Q: The target is a HAD family hydrolase from Coriobacteriia.

Target sequence: MARAFDAIIFDMDGTLVDTERLGFKGWDLAAAELGADVPRELAVSFVGHNEPAVLAMLTDAIGDADLARRVFDLHWQKRRELAETELEAKPSALDALRALKAEGYRLAVASSSGREMIEINLSRAGMLDYFDAITAGTEVENGKPAPDIFLLAAEKLGVEPARAAVIEDSPNGVRAGHAAGMQVYLVPDIIAPTPEIEAMTHEVLSTLADLPAAIARA

Starting minibinder: SSRDAVIAFLRRMIAKMEEQGGGEDIVEQAILGIRSLAIEDGDEEFLRRVEEVYAEFEEVRAELEARRAQ

Modelled complex:
Amino acid sequence: MARAFDAIIFDMDGTLVDTERLGFKGWDLAAAELGADVPRELAVSFVGHNEPAVLAMLTDAIGDADLARRVFDLHWQKRRELAETELEAKPSALDALRALKAEGYRLAVASSSGREMIEINLSRAGMLDYFDAITAGTEVENGKPAPDIFLLAAEKLGVEPARAAVIEDSPNGVRAGHAAGMQVYLVPDIIAPTPEIEAMTHEVLSTLADLPAAIARA
Amino acid sequence: SSRDAVIAFLRRMIAKMEEQGGGEDIVEQAILGIRSLAIEDGDEEFLRRVEEVYAEFEEVRAELEARRAQ
């Protein structure tokens, strides 16, 4: 084939939708309501981690397990409410999906989130119908940086890992795609990459607007 | 200061990682997230301190990897 890839596998949070910034607003609102201190640095340290890990880090930082639980629960309530009206596609995400779909690539999502949340967020962002497969974090034994989620996504599409590209915003996602034997395109969101992480990527892009051309010249 | 508290928090995460023998992915992304804020803020002294913590993380990660080797 003339093309390098048959499939493009996208991470969701921080790559397709701007959900991490809604999380920051949720922390601010919950902390203010409950009189807790959740500074910006602490909130950033939670990015990309599962709920038990976030709660453990929050508990350690606050030093009061009951307050930490209440802030954590209220944060999720606020985040959910914000997503109903403020969830947005990342810049150029819809245009990139349209262009890649028009070129005949198979498209999938591989997200650490649960399936219901993935489908709701993609539907709210107008993206759900572009994807031929969705793989949720609950479908794999080992989460990112393990390759499991990307390997399963490729399997659902019927595509060999060497024929798939991964689009990610985070170091753990880069490690997962690299470990899967896939070419990784990094579009940083919150976390700037190190030289080690950049060395694991095929290309670092500042915007999804550049992705269709980058995929074509691979 | 709040900067001192952040550094202490990161060092506690590294200490827990060492004690538990795992969790490198969680600790790395936490440190790199805070590093990104330091860069964005242009706070060169805080960035230097966070980079020192990242070096400490790398040493513990290497030690854990060595322990796992046959």
């Amino acid at each position: 084939m003339a093309r390098a890839f048959d499939a493009i596998i996208f991470d969701m949070d921080g790559t397709l939708v701007d959900t991490e910034r809604l999380g920051f607003k949720g922390w601010d609102l919950a902390a203010a309501e409950l009189g807790a201190d959740v500074p910006r640095e602490l909130a950033v340290s939670f990015v990309g981690h599962n709920e038990p890990a976030v709660l453990a880090m929050l508990t350690d930082a606050i030093g009061d397990a009951d307050l930490a639980r209440r802030v954590f629960d209220l944060h999720w309530q606020k985040r959910r409410e914000l997503a109903e009206t403020e969830l947005e596609a990342k810049p150029s995400a819809l245009d990139a999906l349209r262009a890649l779909k028009a070129e005949g690539y198979r498209l999938a999502v591989a997200s650490s989130s649960g399936r219901e949340m993935i489908e709701i967020n993609l539907s709210r962002a107008g993206m759900l119908d572009y994807f031929d497969a969705i793989t949720a974090g609950t479908e794999v034994e080992n989460g990112k940086p393990a390759p499991d989620i990307f390997l399963l996504a490729a399997e659902k599409l019927g595509v060999e890992p060497a024929r798939a590209a991964v689009i990610e915003d985070s170091p753990n996602g880069v490690r997962a795609g690299h470990a899967a034997g896939m070419q990784v395109y990094l579009v940083p969101d919150i976390i700037a990459p190190t030289p080690e992480i950049e060395a694991m990527t095929h290309e670092v892009l500042s915007t999804l607007a550049d992705l269709p051309a980058a995929i074509a010249r691979a | 200061s709040s900067r001192d508290a952040v550094i202490a928090f990161l060092r506690r995460m590294i200490a827990k990682m060492e004690e538990q023998g795992g969790g490198e992915d969680i600790v790395e992304q936490a440190i790199l997230g805070i590093r990104s804020l330091a860069i964005e803020d242009g706070d060169e002294e805080f960035l230097r301190r966070v980079e020192e913590v990242y070096a400490e993380f790398e040493e513990v990660r290497a030690e854990l990897e060595a322990r796992r080797a046959q």

Every structure and binding outcome here is a computational prediction, not a measurement.

The binder's Ser36, in helix 2, hydrogen-bonds to the backbone of the target's Ala192. What's the predicted verdict on serine 36 to glycine?

A: Unfavorable: much weaker predicted binding, with no reliable pose. Glycine removes the hydroxyl and probably loosens the helix.

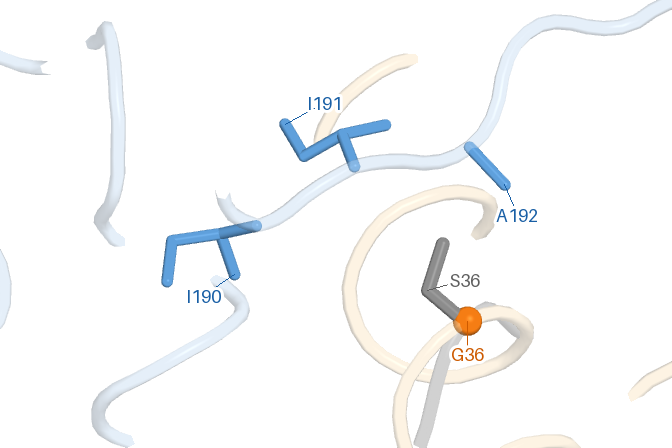
Serine 36 to glycine near the target's Ala192, with old side chains gray, new ones orange and target residues blue. Only one of the repeated predictions is pictured each time, with dashes for its possible hydrogen bonds; the text goes by what most predictions agree on, which may be fewer bonds.

Q: Should I prioritize isoleucine 26 to phenylalanine with leucine 37 to lysine? Ile26 touches the target's His49 and Met57, and Leu37 its Arg40, Glu41 and Val44.

A: No, predicted binding falls sharply, and no dependable complex forms. The ring may crowd its site, or lysine may suit Val44 and Arg40 poorly.

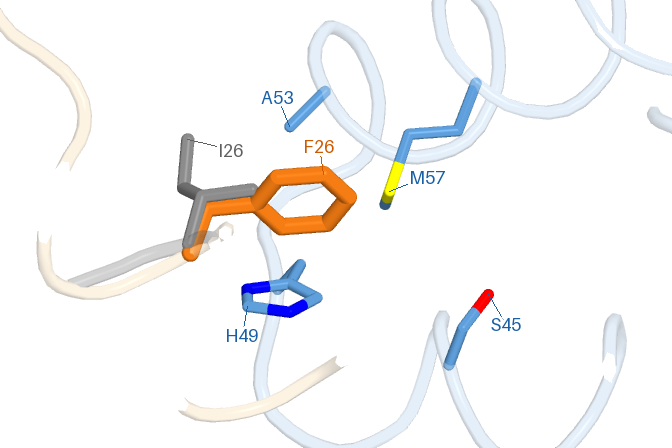
Isoleucine 26 to phenylalanine, overlaid on the earlier pose, near the target's His49 and Met57.

Q: In helix 1, Arg3 and Arg12 form salt bridges with the target's Glu41 and Asp60, respectively. Would arginine 3 to methionine plus arginine 12 to tyrosine beat the running best?

A: Probably not; it is predicted to fall far short, without a credible pose. Losing both positive charges opposite acidic residues is the likely cause.

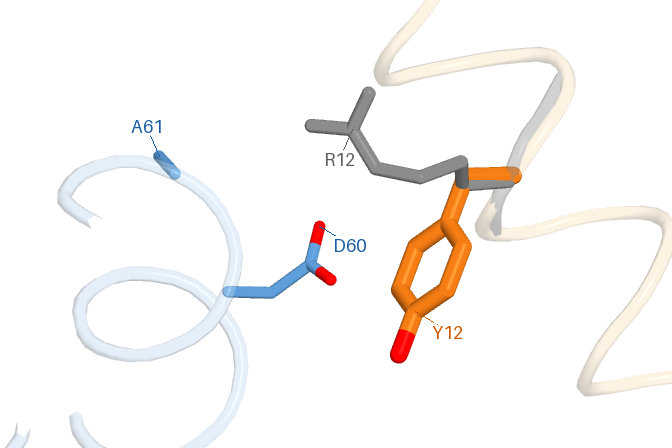
Arginine 12 to tyrosine, overlaid on the earlier pose, near the target's Asp60 and Ala61.

Q: Asp25 rests on the target's Pro145, while Phe46, in helix 3, has no steady contact. Would one anticipate weaker predicted binding from aspartate 25 to phenylalanine with phenylalanine 46 to tryptophan?

A: No, better binding is predicted, and this becomes the running best. Phe25 lies against the target's Pro145 and Arg175, and Trp46 reaches its Glu41. Aromatic rings pack well on proline and arginine, so added coverage plausibly helps, though neither edit is isolated.

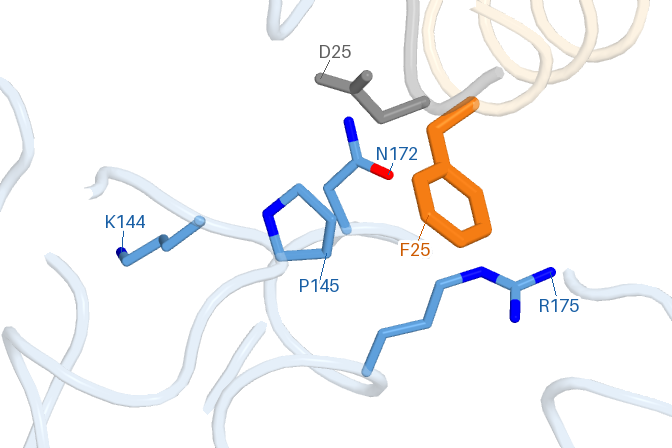
Aspartate 25 to phenylalanine beside the target's Pro145 and Arg175.

Q: Does methionine 13 to leucine with isoleucine 34 to leucine reduce predicted binding? Met13 touches the target's Met57, and Ile34 its Glu41, Val44 and Ser45.

A: Yes, it does. Leu13 only grazes Met57, and Leu34 loses Val44. Shape seems to matter here as well as hydrophobicity.

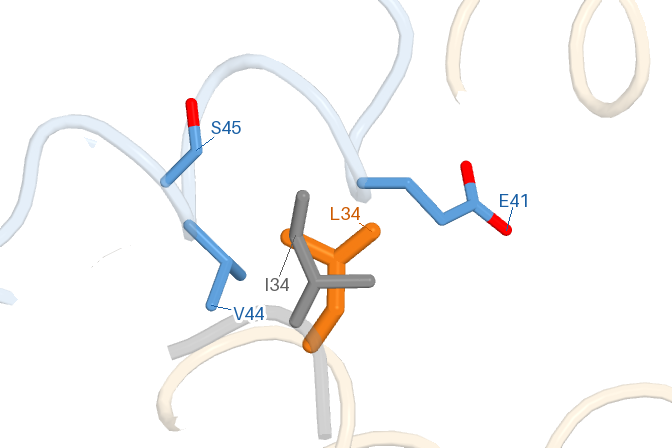
Isoleucine 34 to leucine by the target's Glu41, Val44 and Ser45.

Q: Arginine 12 to aspartate with alanine 30 to glycine: good idea or bad? Arg12 pairs with the target's Asp60, and Ala30 sits on its Ser45.

A: Bad idea; predicted binding drops. Asp12 faces Asp60 with like charge, and Gly30 hardly reaches Ser45. Repulsion and lost packing could both contribute.

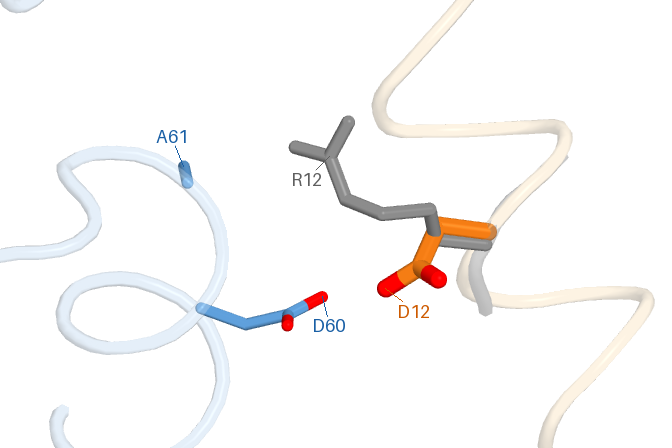
Arginine 12 to aspartate opposite the target's Asp60.

Q: Phe9 nestles among the target's Leu42, Met57 and Ala61, and Ile34 still meets its Glu41, Val44 and Ser45. What's the verdict on phenylalanine 9 to valine with isoleucine 34 to tyrosine?

A: Unfavorable: far weaker predicted binding, and no trustworthy pose. Valine probably underfills the hydrophobic patch, while tyrosine may be too bulky.

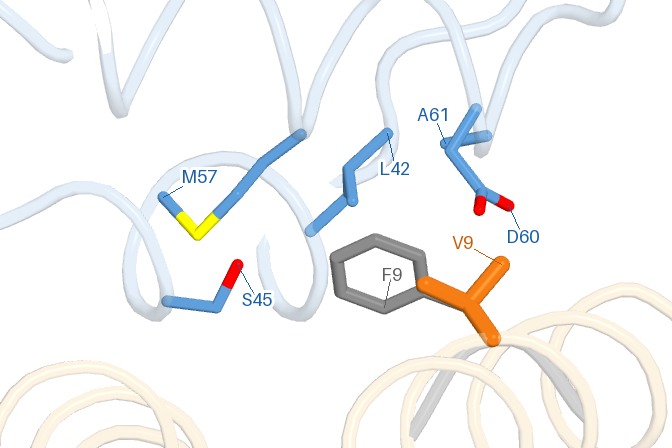
Phenylalanine 9 to valine, overlaid on the earlier pose, near the target's Leu42, Met57 and Ala61.

Q: Should I prioritize serine 2 to proline with isoleucine 26 to glutamate? Ser2 brushes the target's Pro39; Ile26 lies against its His49, with a backbone hydrogen bond.

A: Yes, predicted binding rises, and both edits carry forward. Pro2 skims the target's Asp37, and Glu26 keeps both His49 interactions. The contacts don't explain the gain, though proline may suit the helix's start and glutamate may suit a neighboring histidine.

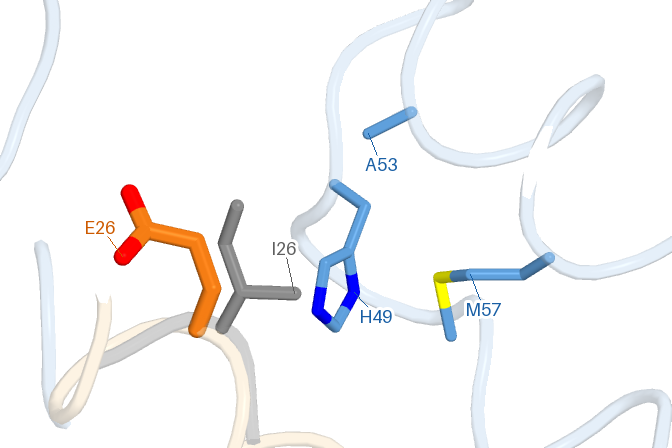
Isoleucine 26 to glutamate beside the target's His49.

Q: Ser36 bonds to the target's Ala192, and Leu37 covers its Arg40, Glu41 and Val44. Would serine 36 to alanine with leucine 37 to glutamine beat the running best?

A: Probably not; predicted binding is much weaker. Ala36 loses the hydrogen bond, Gln37 only skims Val44, and Glu28 loses its salt bridge to the target's Arg175. The hydroxyl and the leucine may both anchor helix 2.

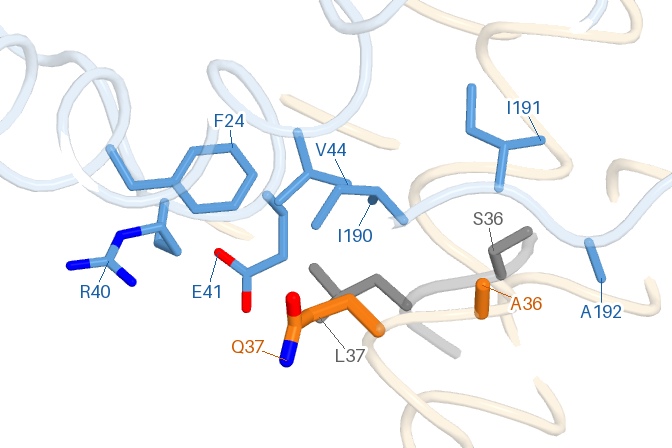
Serine 36 to alanine and leucine 37 to glutamine near the target's Ala192, Arg40, Glu41 and Val44.

Q: Would one anticipate weaker predicted binding from arginine 3 to tyrosine with methionine 13 to phenylalanine? Arg3 pairs with the target's Glu41, and Met13 meets its Met57.

A: Yes, far weaker binding is predicted, with no settled pose. Tyrosine cannot make the salt bridge, and a rigid ring may fit less well than flexible methionine.

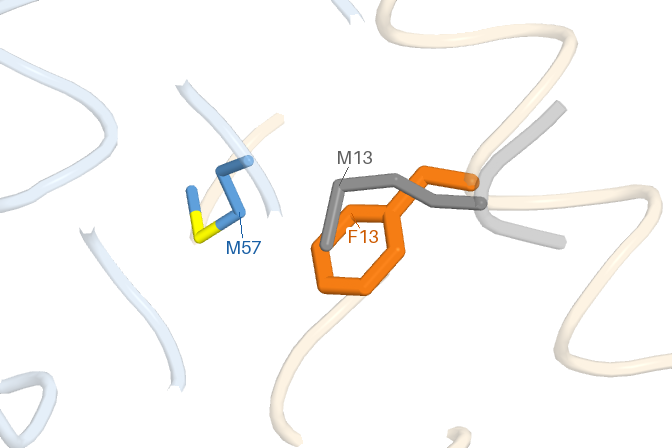
Methionine 13 to phenylalanine by the target's Met57.

Q: Phe25 covers the target's Pro145 and Arg175, and Ala30 touches its Ser45. Does phenylalanine 25 to leucine with alanine 30 to lysine reduce predicted binding?

A: Yes, greatly. Lys30 hydrogen-bonds to the target's backbone at Val44, Ser45 and Val47, but the binder shifts. Leu25 leaves Pro145, and Phe9 loses the target's Leu42 and Ala61. The long lysine may gain its bonds by displacing better contacts.

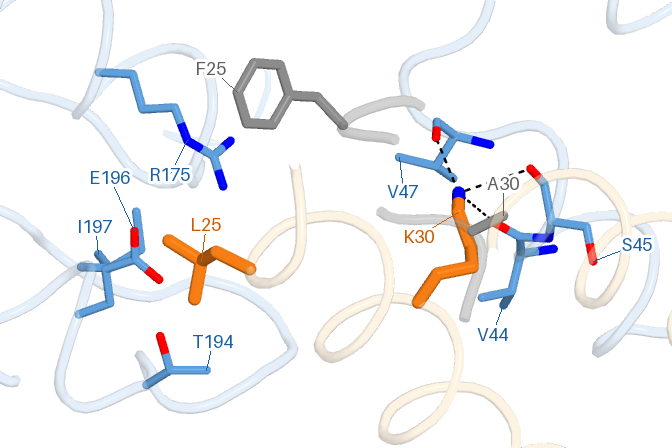
Alanine 30 to lysine and phenylalanine 25 to leucine, with the target's Val44, Ser45, Val47 and Arg175.

Q: Glutamate 26 to glutamine with alanine 30 to arginine: good idea or bad? The old residues touch the target's His49 and Ser45, respectively.

A: Bad idea; predicted binding drops steeply, leaving no convincing pose. Position 30 again seems short of room, although the lost charge at 26 could contribute.

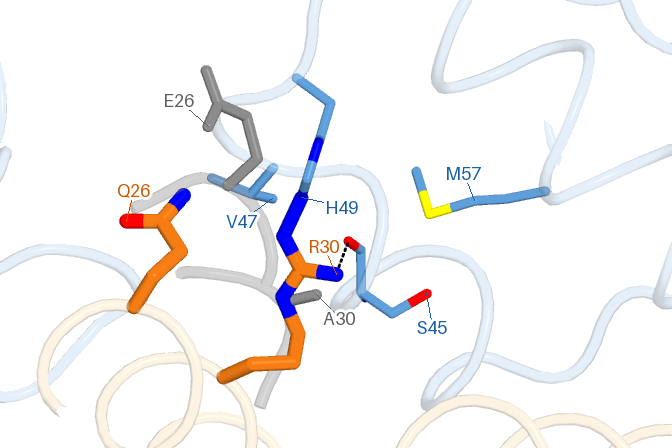
Alanine 30 to arginine and glutamate 26 to glutamine near the target's Ser45 and His49.

Q: What's the verdict on serine 36 to methionine, at the hydrogen bond to the target's Ala192?

A: Unfavorable: much weaker predicted binding, and the placement is uncertain. Glycine, alanine and methionine differ in size but all lack the hydroxyl, which suggests that bond matters.

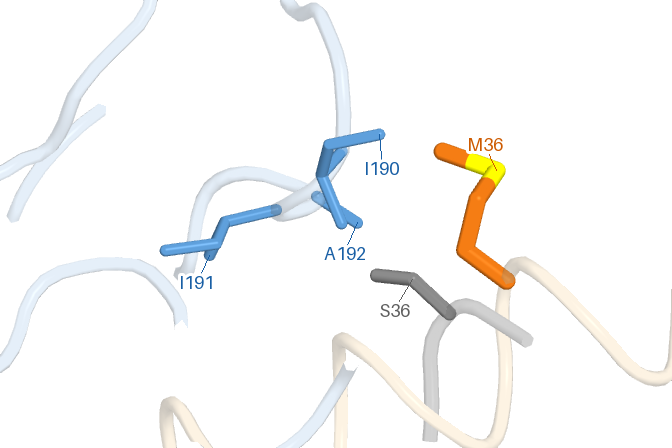
Serine 36 to methionine by the target's Ile190, Ile191 and Ala192.

Q: Glu26 contacts the target's His49; Gln29 hydrogen-bonds to its Asn172 and touches Ile191. Should I prioritize glutamate 26 to lysine with glutamine 29 to threonine?

A: No, predicted binding falls. Lys26 keeps the His49 contacts, while Thr29 moves onto His49 and makes no Asn172 bond. Either that loss or the charge reversal could be responsible.

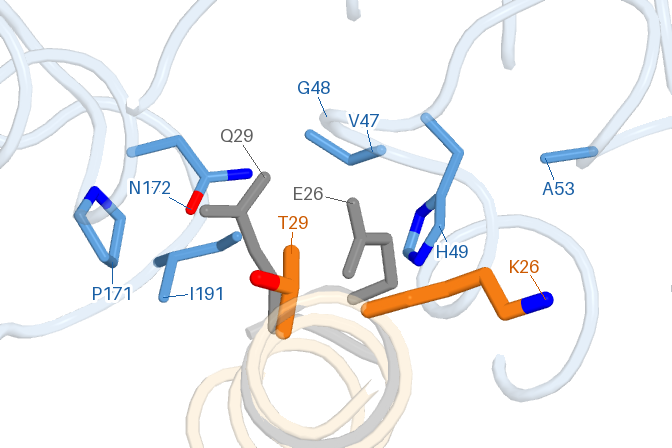
Glutamine 29 to threonine and glutamate 26 to lysine near the target's His49 and Asn172.

Q: Phe57, in the binder's helix 3, has no steady target contact. Would phenylalanine 57 to serine beat the running best?

A: Most likely, yes: predicted binding improves, and the edit is kept. Ser57 has no steady contact either, and the binder's Glu58 now approaches the target's like-charged Glu196, so contacts don't explain it. The helices may settle differently.

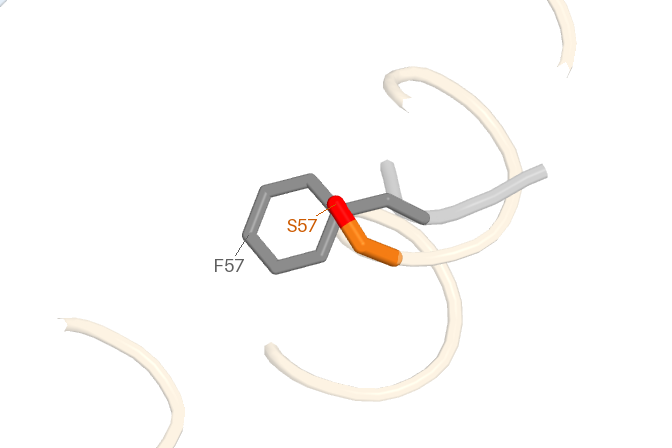
Phenylalanine 57 to serine, with no target residue close enough to draw.

Q: Gln29 bonds to the target's Asn172, and Ile34 now rests on its Ser45. Would one anticipate weaker predicted binding from glutamine 29 to threonine with isoleucine 34 to valine?

A: No, better binding is expected, making this the running best. Thr29 packs against the target's Gly48 and His49 and hydrogen-bonds to Asn172, while Val34 keeps Ser45. Smaller residues may seat helix 2 better. Threonine's earlier setback might therefore reflect Lys26, though positions 34 and 57 also differ.

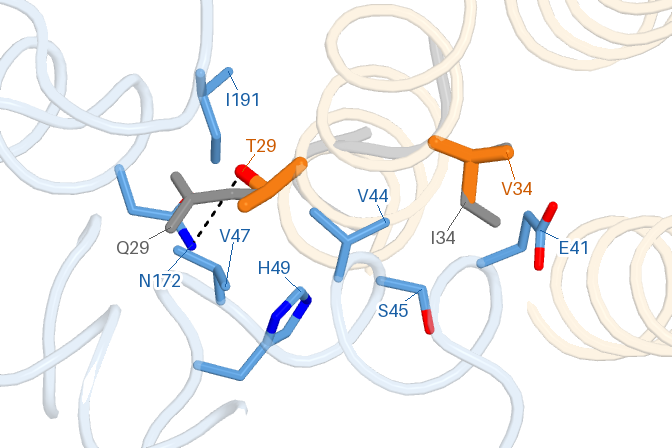
Glutamine 29 to threonine and isoleucine 34 to valine near the target's Ser45, His49 and Asn172.

Q: Does threonine 29 to tyrosine, at those Gly48, His49 and Asn172 contacts, reduce predicted binding?

A: Yes. Tyr29 lies against the target's Pro171 and Asn172, losing the hydrogen bond and the Gly48 and His49 contacts. The ring is probably too large for threonine's spot.

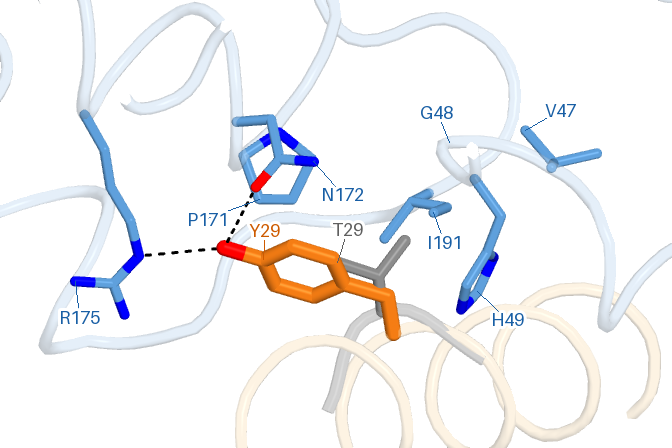
Threonine 29 to tyrosine among the target's Gly48, His49, Pro171 and Asn172.

Q: Which design is best overall?

A: The one carrying Pro2, Phe25, Glu26, Thr29, Val34, Trp46 and Ser57. It is predicted to bind far better than the start, with a confidently modelled interface.

Final sequence: SPRDAVIAFLRRMIAKMEEQGGGEFEVETAILGVRSLAIEDGDEEWLRRVEEVYAESEEVRAELEARRAQ

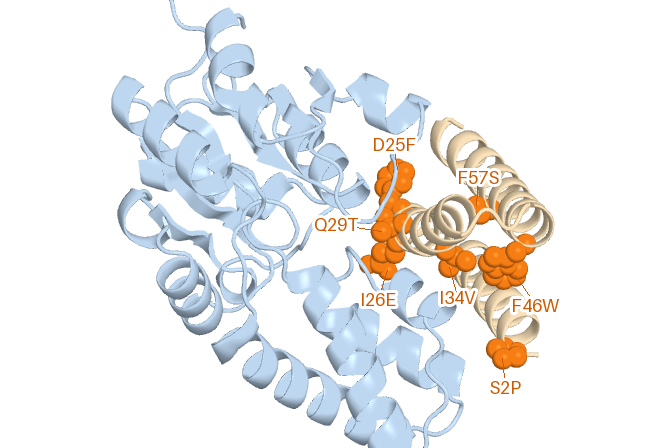
The final complex, with the target pale blue, the binder pale orange and changed side chains as orange spheres.

Q: What does this target want from a binder?

A: On helix 1, the predictions favor arginines at 3 and 12 facing the target's Glu41 and Asp60, with Phe9 and Met13 on the hydrophobic patch around its Met57.

On helix 2, they favor an aromatic ring at 25 over the target's Pro145 and Arg175, glutamate at 26 by His49, and a compact hydrogen-bonding residue at 29 by Asn172. Small Ala30 and branched Val34 suit the target's Ser45, Ser36 bonds to its Ala192, and Leu37 covers its Val44. From helix 3, Trp46 adds packing on the target's Glu41.

They disfavor losing the hydroxyl at 36, bulk at 29, 30 or 34, and negative charge opposite the target's Asp60. Only the preferences at 29, 36 and 57 have support from single edits; the rest are inferred from pairs.